Nanobody design against a Streptomyces monooxygenase

An aspartate in a loop marked the binding site on this Streptomyces monooxygenase, beside a helical surface that mixed charged and hydrophobic side chains. The binder was a nanobody of 120 residues. All structures and outcomes were computed and would need testing in the laboratory.

Target: MIVMVNTFTLRPDTTAEQFEALFDKVSDLALDHPGYIDHTFVRDQGDPTRYFNVARWENGEEYQNFMKMDAHTAFFPEVIAITEVRPALYEVELEFDESAA

Starting nanobody: QVQLQESGGGLVQPGGSLRLSCAASGSIDNIRVMGWYRQDPGKGRELVALITSGDITSYAGSVKGRFTISRDNAKNTVYLEMSSLKPEDTAVYYCNAVQRPTRRTREKFWGQGTQVTVSS

In silico complex, binder last:
Amino acid sequence: MIVMVNTFTLRPDTTAEQFEALFDKVSDLALDHPGYIDHTFVRDQGDPTRYFNVARWENGEEYQNFMKMDAHTAFFPEVIAITEVRPALYEVELEFDESAA
Amino acid sequence: QVQLQESGGGLVQPGGSLRLSCAASGSIDNIRVMGWYRQDPGKGRELVALITSGDITSYAGSVKGRFTISRDNAKNTVYLEMSSLKPEDTAVYYCNAVQRPTRRTREKFWGQGTQVTVSS
């Protein structure tokens, strides 16, 4: 399992509604993609121009296949026109299971 | 509950064409994406094509330019038009749908599958 963290910073003329609508369209492509587990899309409480998307994937190969999808790639110009994006991949070092409670 | 019914499979010669249909019924509100997977015996399911509720489409590299996914919203039906079929396209084809009843939940539904066989 890997974790993908995308940091988004809105450009000055971009509204939250504009970006959130675009993000929903892009994320729909992931919902039915092999290897997708889940994602959490969050907005910074102290800086309303900042968002993180934390996504879990079964492995890096399936994530790279998703990143190479023509439909996903076609969104890149729209995304970078309204935000700065900083991607980072992480390996899981520690995870606790609360289901035993 | 979402029920999915595939149809349109069959036997076809190499270079031939088929159209698969997938009709969705039941509680179909908030379906975000529908797609086609295929499976060879003893292997996992491979994504073939998907279409979002916003009509964004995507295809596996092995089928690009030969297969077309589309949707008829009035009939709640998704189609896979397959052309220039090859023996390696032989598989059971499954329709699936992903529903988000809330922004925090995801449910996947599958049809029973339809066999496509490409051989001379």
């Amino acid at each position: 399992m890997i974790v993908m963290v995308n940091t988004f910073t809105l450009r000055p003329d971009t509204t939250a509604e504009q970006f959130e609508a675009l993000f929903d369209k892009v994320s729909d492509l992931a919902l039915d993609h092999p290897g997708y587990i889940d994602h959490t899309f969050v907005r910074d409480q102290g800086d309303p121009t900042r968002y993180f998307n934390v996504a879990r994937w079964e492995n890096g190969e399936e994530y790279q296949n998703f990143m190479k999808m023509d439909a996903h790639t076609a969104f890149f110009p729209e995304v970078i026109a309204i935000t700065e994006v900083r991607p980072a991949l992480y390996e899981v070092e520690l995870e606790f299971d609360e289901s035993a409670a | 509950q979402v029920q999915l019914q595939e149809s349109g499979g069959g036997l076809v010669q190499p270079g031939g064409s088929l159209r698969l249909s997938c009709a969705a019924s039941g509680s179909i509100d908030n379906i975000r994406v529908m797609g086609w997977y295929r499976q060879d015996p003893g292997k996992g399911r491979e994504l073939v094509a998907l279409i979002t509720s916003g009509d964004i489409t995507s295809y596996a590299g092995s089928v690009k330019g030969r297969f077309t996914i589309s949707r008829d919203n009035a009939k709640n039906t998704v189609y896979l038009e397959m052309s220039s079929l090859k023996p390696e396209d032989t598989a059971v084809y499954y329709c699936n749908a992903v529903q988000r009843p809330t922004r925090r939940t995801r449910e996947k539904f599958w049809g029973q599958g339809t066999q496509v066989t490409v051989s001379s």

Numbering runs sequentially along each chain, without an antibody scheme. Changes are always in the binder, and three-letter names denote target residues unless marked otherwise. Each round was compared with the working design, the best up to that point.

Round 1 changed arginine 32 in CDR1 to serine and serine 58 in CDR2 to aspartate. The arginine had formed a salt bridge with Asp28 and touched Leu31, while the serine had grazed Met69 and Ala71. The variant scored far below the start and was dropped. The pose shifted, a hydrogen bond replaced the salt bridge, and the new aspartate lay near Asp70, probably adding repulsion despite a backbone hydrogen bond.

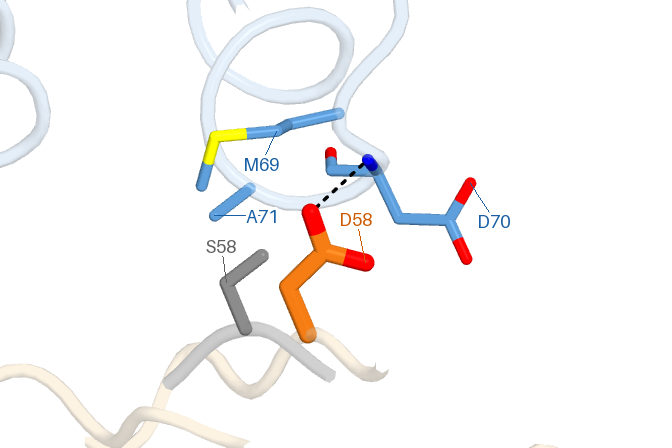
Serine 58 to aspartate near Met69, Asp70 and Ala71, with the old side chain gray, the new one orange and the target blue. Here and below, any dashes link polar atoms that lie close in one sampled model; the text counts only contacts that most of the models share.

Round 2 changed valine 33 to asparagine, leucine 50 to isoleucine and arginine 100 to phenylalanine. The valine had rested on Asp32, the leucine had brushed Leu29 and Met69, and the arginine, in CDR3, had touched Leu31. Predicted binding was greatly reduced, and the start was retained. No reliable pose emerged to explain the loss.

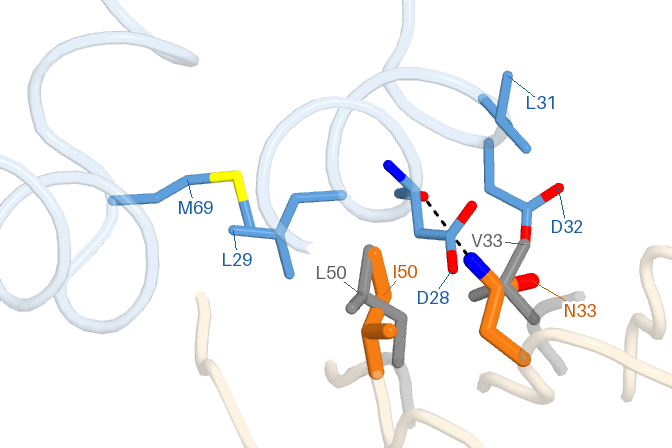
Valine 33 to asparagine and leucine 50 to isoleucine, with Leu29, Asp32 and Met69.

Round 3 changed glycine 35, marginally in contact with Asp32, to asparagine, and isoleucine 56, which lay against Phe75, to leucine. The pair was expected to hurt and was discarded. The asparagine hydrogen-bonded to Asp32, and the leucine added Lys25 and Leu29. However, the binder's framework Tyr37 lost its hold on Pro34 and the Asp32 backbone, suggesting that the added side chain crowded this loop.

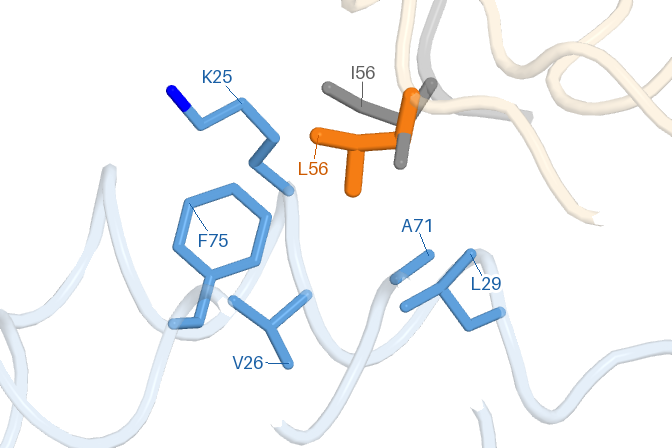
Isoleucine 56 to leucine among Lys25, Leu29 and Phe75.

Round 4 changed leucine 50 to methionine, glycine 54 to histidine and arginine 100 to serine. The leucine had skimmed Leu29 and Met69, the glycine had no stable partner, and the arginine had met Leu31. This variant scored above the start and became the working design. Methionine packed against Leu29, Asp32 and Met69, histidine reached Lys25, and serine made no lasting contact. The binder's Arg32 also paired with Asp24. The flexible methionine plausibly filled space better, though its share was not isolated.

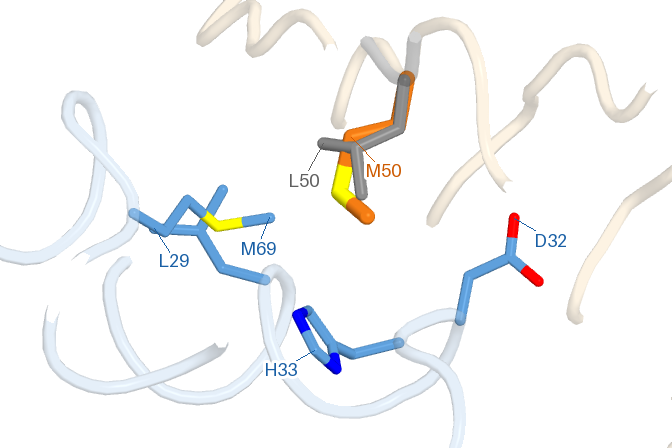
Leucine 50 to methionine beside Leu29, Asp32 and Met69.

Round 5 changed methionine 50 to valine, isoleucine 56 to leucine and lysine 108 in CDR3 to glutamate. The methionine had spanned Leu29, Asp32 and Met69, the isoleucine had touched Lys25 and Phe75, and the lysine had formed a salt bridge with Asp32. The result was predicted to bind worse and was set aside. Leucine kept Phe75, but valine reached only Asp32, and glutamate placed a negative charge beside that aspartate. Both lost packing and repulsion probably contributed.

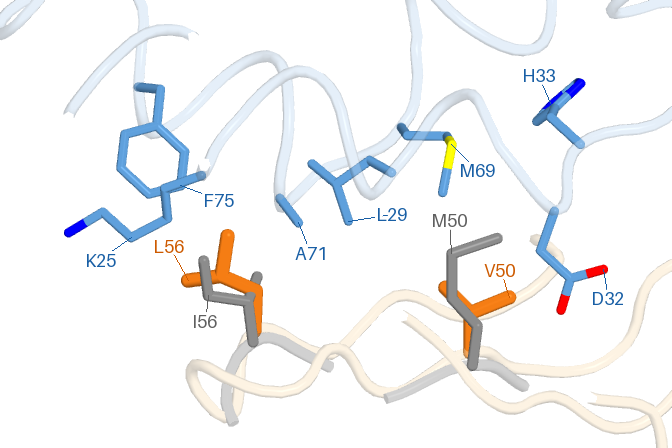
Isoleucine 56 to leucine and methionine 50 to valine, with Leu29, Asp32, Met69 and Phe75.

Round 6 made two CDR3 changes, asparagine 96 to glycine and arginine 106 to tyrosine. The asparagine had hydrogen-bonded to Asp32, while the arginine had contacted Leu31, Tyr36 and the Ile37 backbone. By the score the variant was far inferior, and it was not kept. Glycine scarcely reached Asp32 and tyrosine retained only Leu31, so the loop had likely lost two polar anchors.

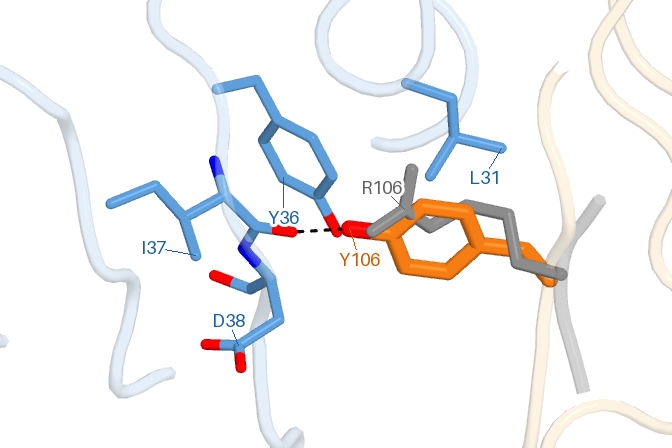
Arginine 106 to tyrosine near Leu31, Tyr36 and Ile37.

Round 7 changed serine 53, at the fringe of Asp28, to lysine, and serine 58, lying against Met69, to alanine. Predicted binding improved, and both were carried forward. Lysine only grazed Asp24 and Asp28, and alanine kept Met69. The binder's Ile56 gained Leu29 as its Met50 lost Met69. These contacts explained little, although a positive charge near two aspartates may have helped.

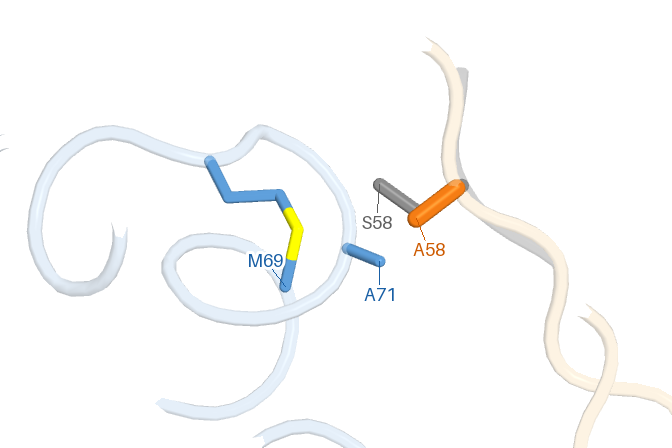
Serine 58 to alanine next to Met69 and Ala71.

Round 8 changed valine 98, seated on Leu31 and Asp32, to tyrosine, and lysine 108, paired with Asp32, to asparagine. The variant scored well below the working design and was rejected. Tyrosine touched only Leu31, and the neutral asparagine hardly reached Asp32. Weaker engagement of that aspartate was the likely cost.

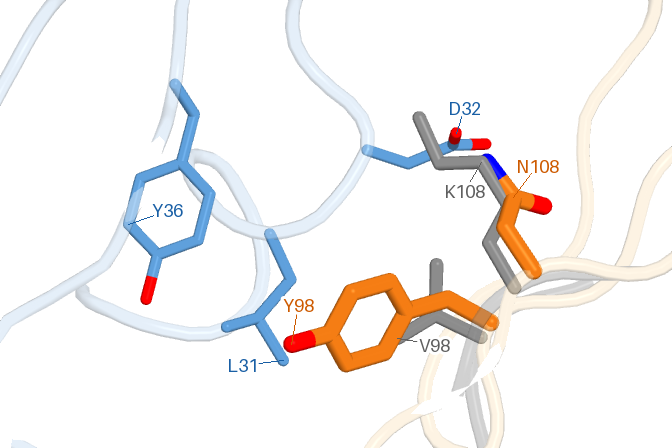
Valine 98 to tyrosine and lysine 108 to asparagine around Leu31 and Asp32.

Round 9 changed threonine 52 to lysine, isoleucine 56 to leucine and asparagine 96 to leucine. The threonine had touched Asp28 and Leu29, the isoleucine Leu29 and Phe75, and the asparagine had bonded to Asp32. The combination was expected to hurt badly and went no further. Its pose was too uncertain to interpret, though leucine could not have supplied the asparagine's hydrogen bond.

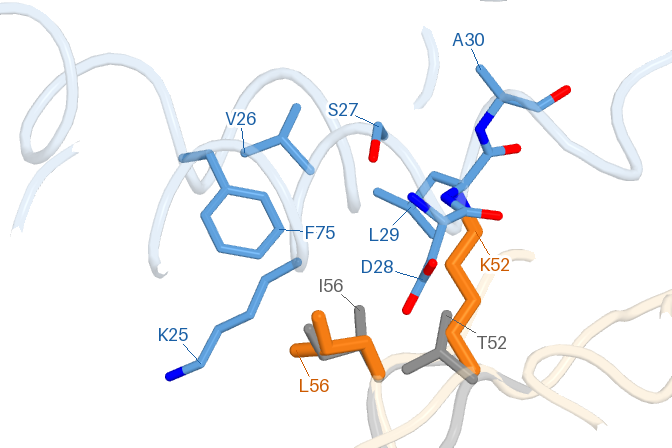
Threonine 52 to lysine and isoleucine 56 to leucine, overlaid on the earlier design's pose near Asp28, Leu29 and Phe75.

Round 10 changed histidine 54, which rested on Lys25, to serine, and arginine 106, which contacted Tyr36 and the Ile37 backbone, to leucine. This pair was superior by the score and entered the working design. Serine only brushed Lys25, while leucine packed against Leu31 and Tyr36, a hydrophobic patch that probably suited it. The binder's Lys53 gained a salt bridge with Asp28, and its Lys108 bonded to the Leu31 backbone.

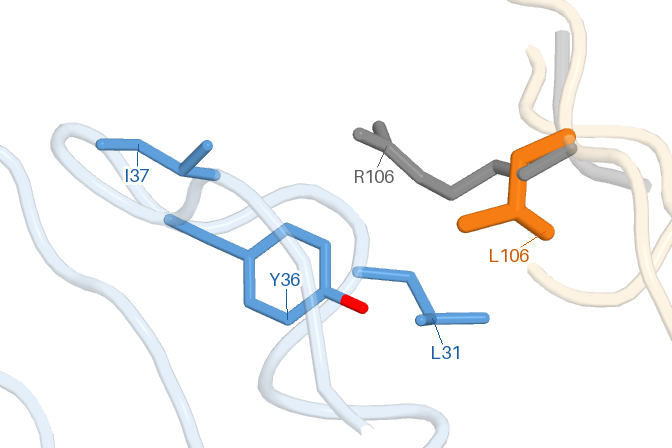
Arginine 106 to leucine beside Leu31 and Tyr36.

Round 11 changed methionine 50, in contact with Leu29 and Asp32, to asparagine, and isoleucine 56, against Leu29 and Phe75, to tyrosine. The variant was predicted to bind much worse and was abandoned. Asparagine hydrogen-bonded to Asp32 and tyrosine met Lys25 and Phe75, but neither covered Leu29. The new bonds apparently could not repay that lost hydrophobic packing.

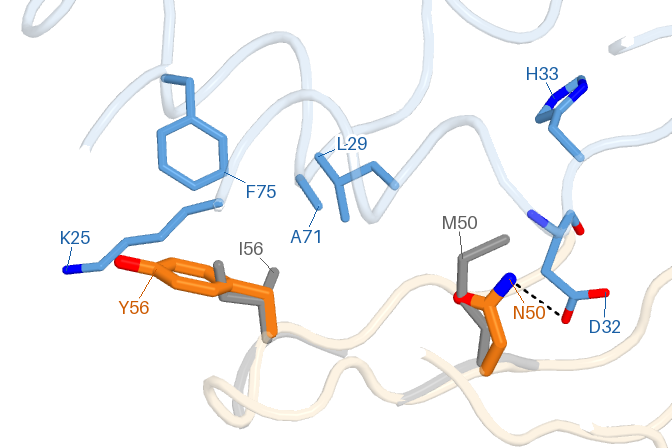
Isoleucine 56 to tyrosine and methionine 50 to asparagine, with Lys25, Leu29, Asp32 and Phe75.

Round 12 changed arginine 32 to tyrosine and leucine 106 back to arginine. Arginine 32 had bridged Asp24 and Asp28 and touched Leu31, and the leucine had covered Leu31 and Tyr36. Predicted binding was reduced, so the working design stood. Tyrosine kept only Leu31, and the restored arginine engaged Tyr36 without Leu31. Salt bridges gained by the binder's Arg103 and Lys108 seemingly did not offset these losses.

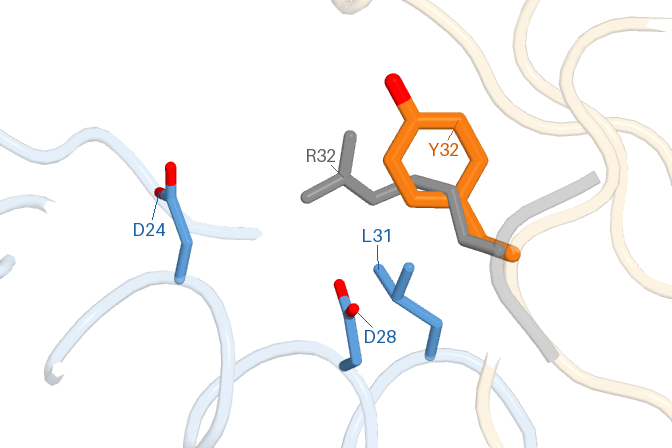
Arginine 32 to tyrosine facing Asp24, Asp28 and Leu31.

Round 13 changed arginine 32, the partner of Asp24 and Asp28, to isoleucine, and asparagine 96, bonded to Asp32, to aspartate. The variant scored far below the working design and was dropped. No dependable pose was found, but removing a positive charge and adding a negative one probably suited this acidic surface poorly.

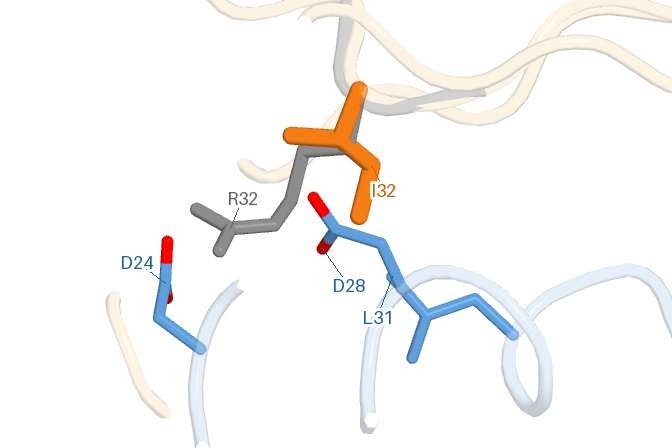
Arginine 32 to isoleucine, overlaid on the earlier design's pose with Asp24, Asp28 and Leu31.

Round 14 changed serine 54 to phenylalanine, isoleucine 56 to histidine and alanine 58 to leucine. The serine had skimmed Lys25, the isoleucine had met Leu29 and Phe75, and the alanine Met69. These changes were expected to hurt substantially and were not adopted. Phenylalanine packed against Lys25, histidine added Ala71 and leucine added His33. Yet the pose moved and contacts with Leu29, Leu31 and Pro34 were lost elsewhere, suggesting too much bulk in CDR2.

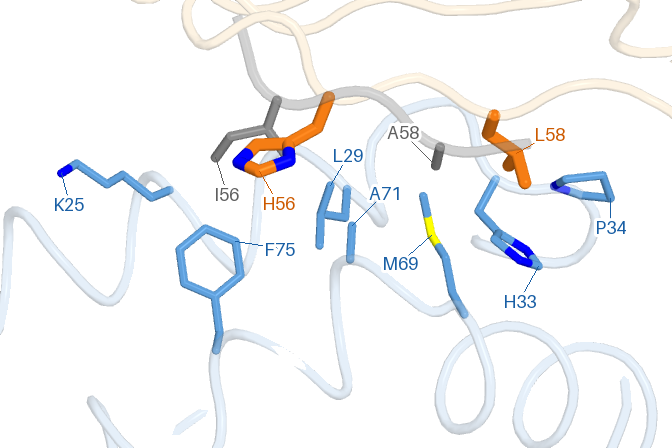
Isoleucine 56 to histidine and alanine 58 to leucine near Leu29, His33, Met69 and Phe75.

Round 15 changed valine 33, resting on Asp32, to tyrosine, and threonine 57, just within reach of Ala71, to serine. Predicted binding was sharply reduced, and neither was kept. The pose could not be established, so crowding by the ring remained a conjecture.

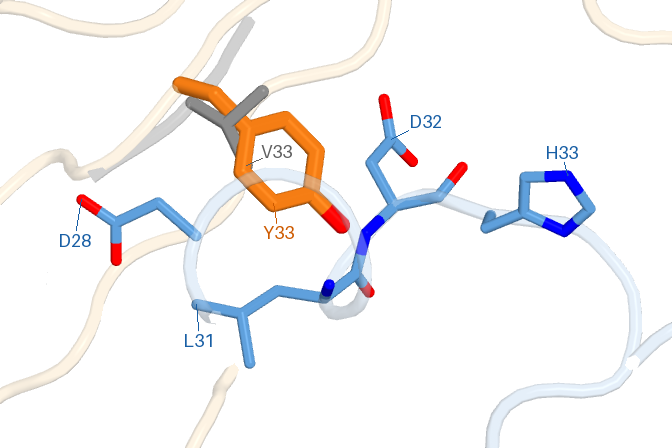
Valine 33 to tyrosine, overlaid on the earlier design's pose beside Asp28, Leu31 and Asp32.

Round 16 changed valine 33 to isoleucine, methionine 34 to leucine and alanine 58 to phenylalanine. The valine had sat on Asp32, the methionine had grazed it, and the alanine had touched Met69. The variant was markedly inferior by the score and was discarded. Isoleucine made only glancing contacts, leucine had no steady partner, and phenylalanine kept Met69. The binder's Tyr37 and Leu47 both lost Pro34, perhaps because the larger side chains displaced the framework.

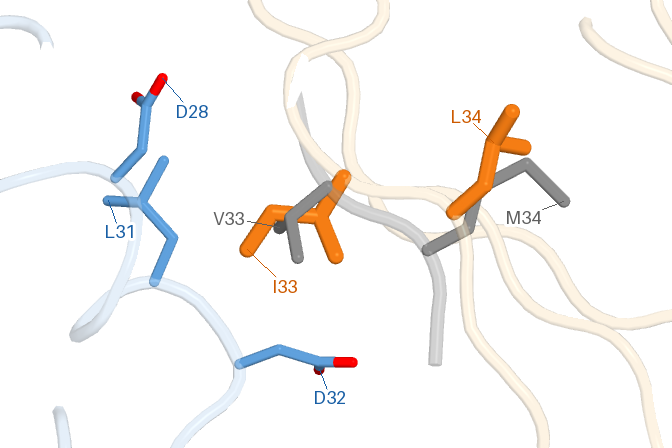
Valine 33 to isoleucine and methionine 34 to leucine, with Asp28, Leu31 and Asp32.

The design from round 10 was the best overall, scoring far above the start with a confidently predicted interface. It differed by methionine 50, lysine 53, serine 54, alanine 58, serine 100 and leucine 106.

Final nanobody: QVQLQESGGGLVQPGGSLRLSCAASGSIDNIRVMGWYRQDPGKGRELVAMITKSDITAYAGSVKGRFTISRDNAKNTVYLEMSSLKPEDTAVYYCNAVQSPTRRTLEKFWGQGTQVTVSS

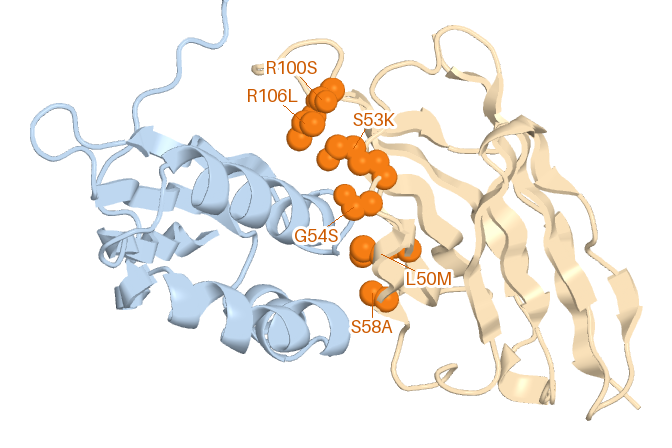
The final complex, with the target pale blue, the binder pale orange and side chains that differ from the start as orange spheres.

Because changes always came in groups, preferences at single positions remained inferences. The predictions favored positive charge facing the target's aspartates, with arginine 32 and lysine 53 at Asp24 and Asp28, and framework lysine 64 at Asp70. Around Asp32 they favored compact valines at 33 and 98, a hydrogen-bonding asparagine at 96, and lysine 108 nearby on the Leu31 backbone. Framework tyrosine 37 and leucine 47 held Pro34. The hydrophobic patches were best matched by methionine 50 and threonine 52 at Leu29, isoleucine 56 at Leu29 and Phe75, a small alanine 58 at Met69, and leucine 106 at Leu31 and Tyr36. The predictions disfavored acidic residues at 58, 96 or 108, extra bulk at 33 or 58, and trading hydrophobic packing at 50 for hydrogen bonds. Every variant that replaced arginine 32, valine 33, isoleucine 56 or asparagine 96 scored below its working design.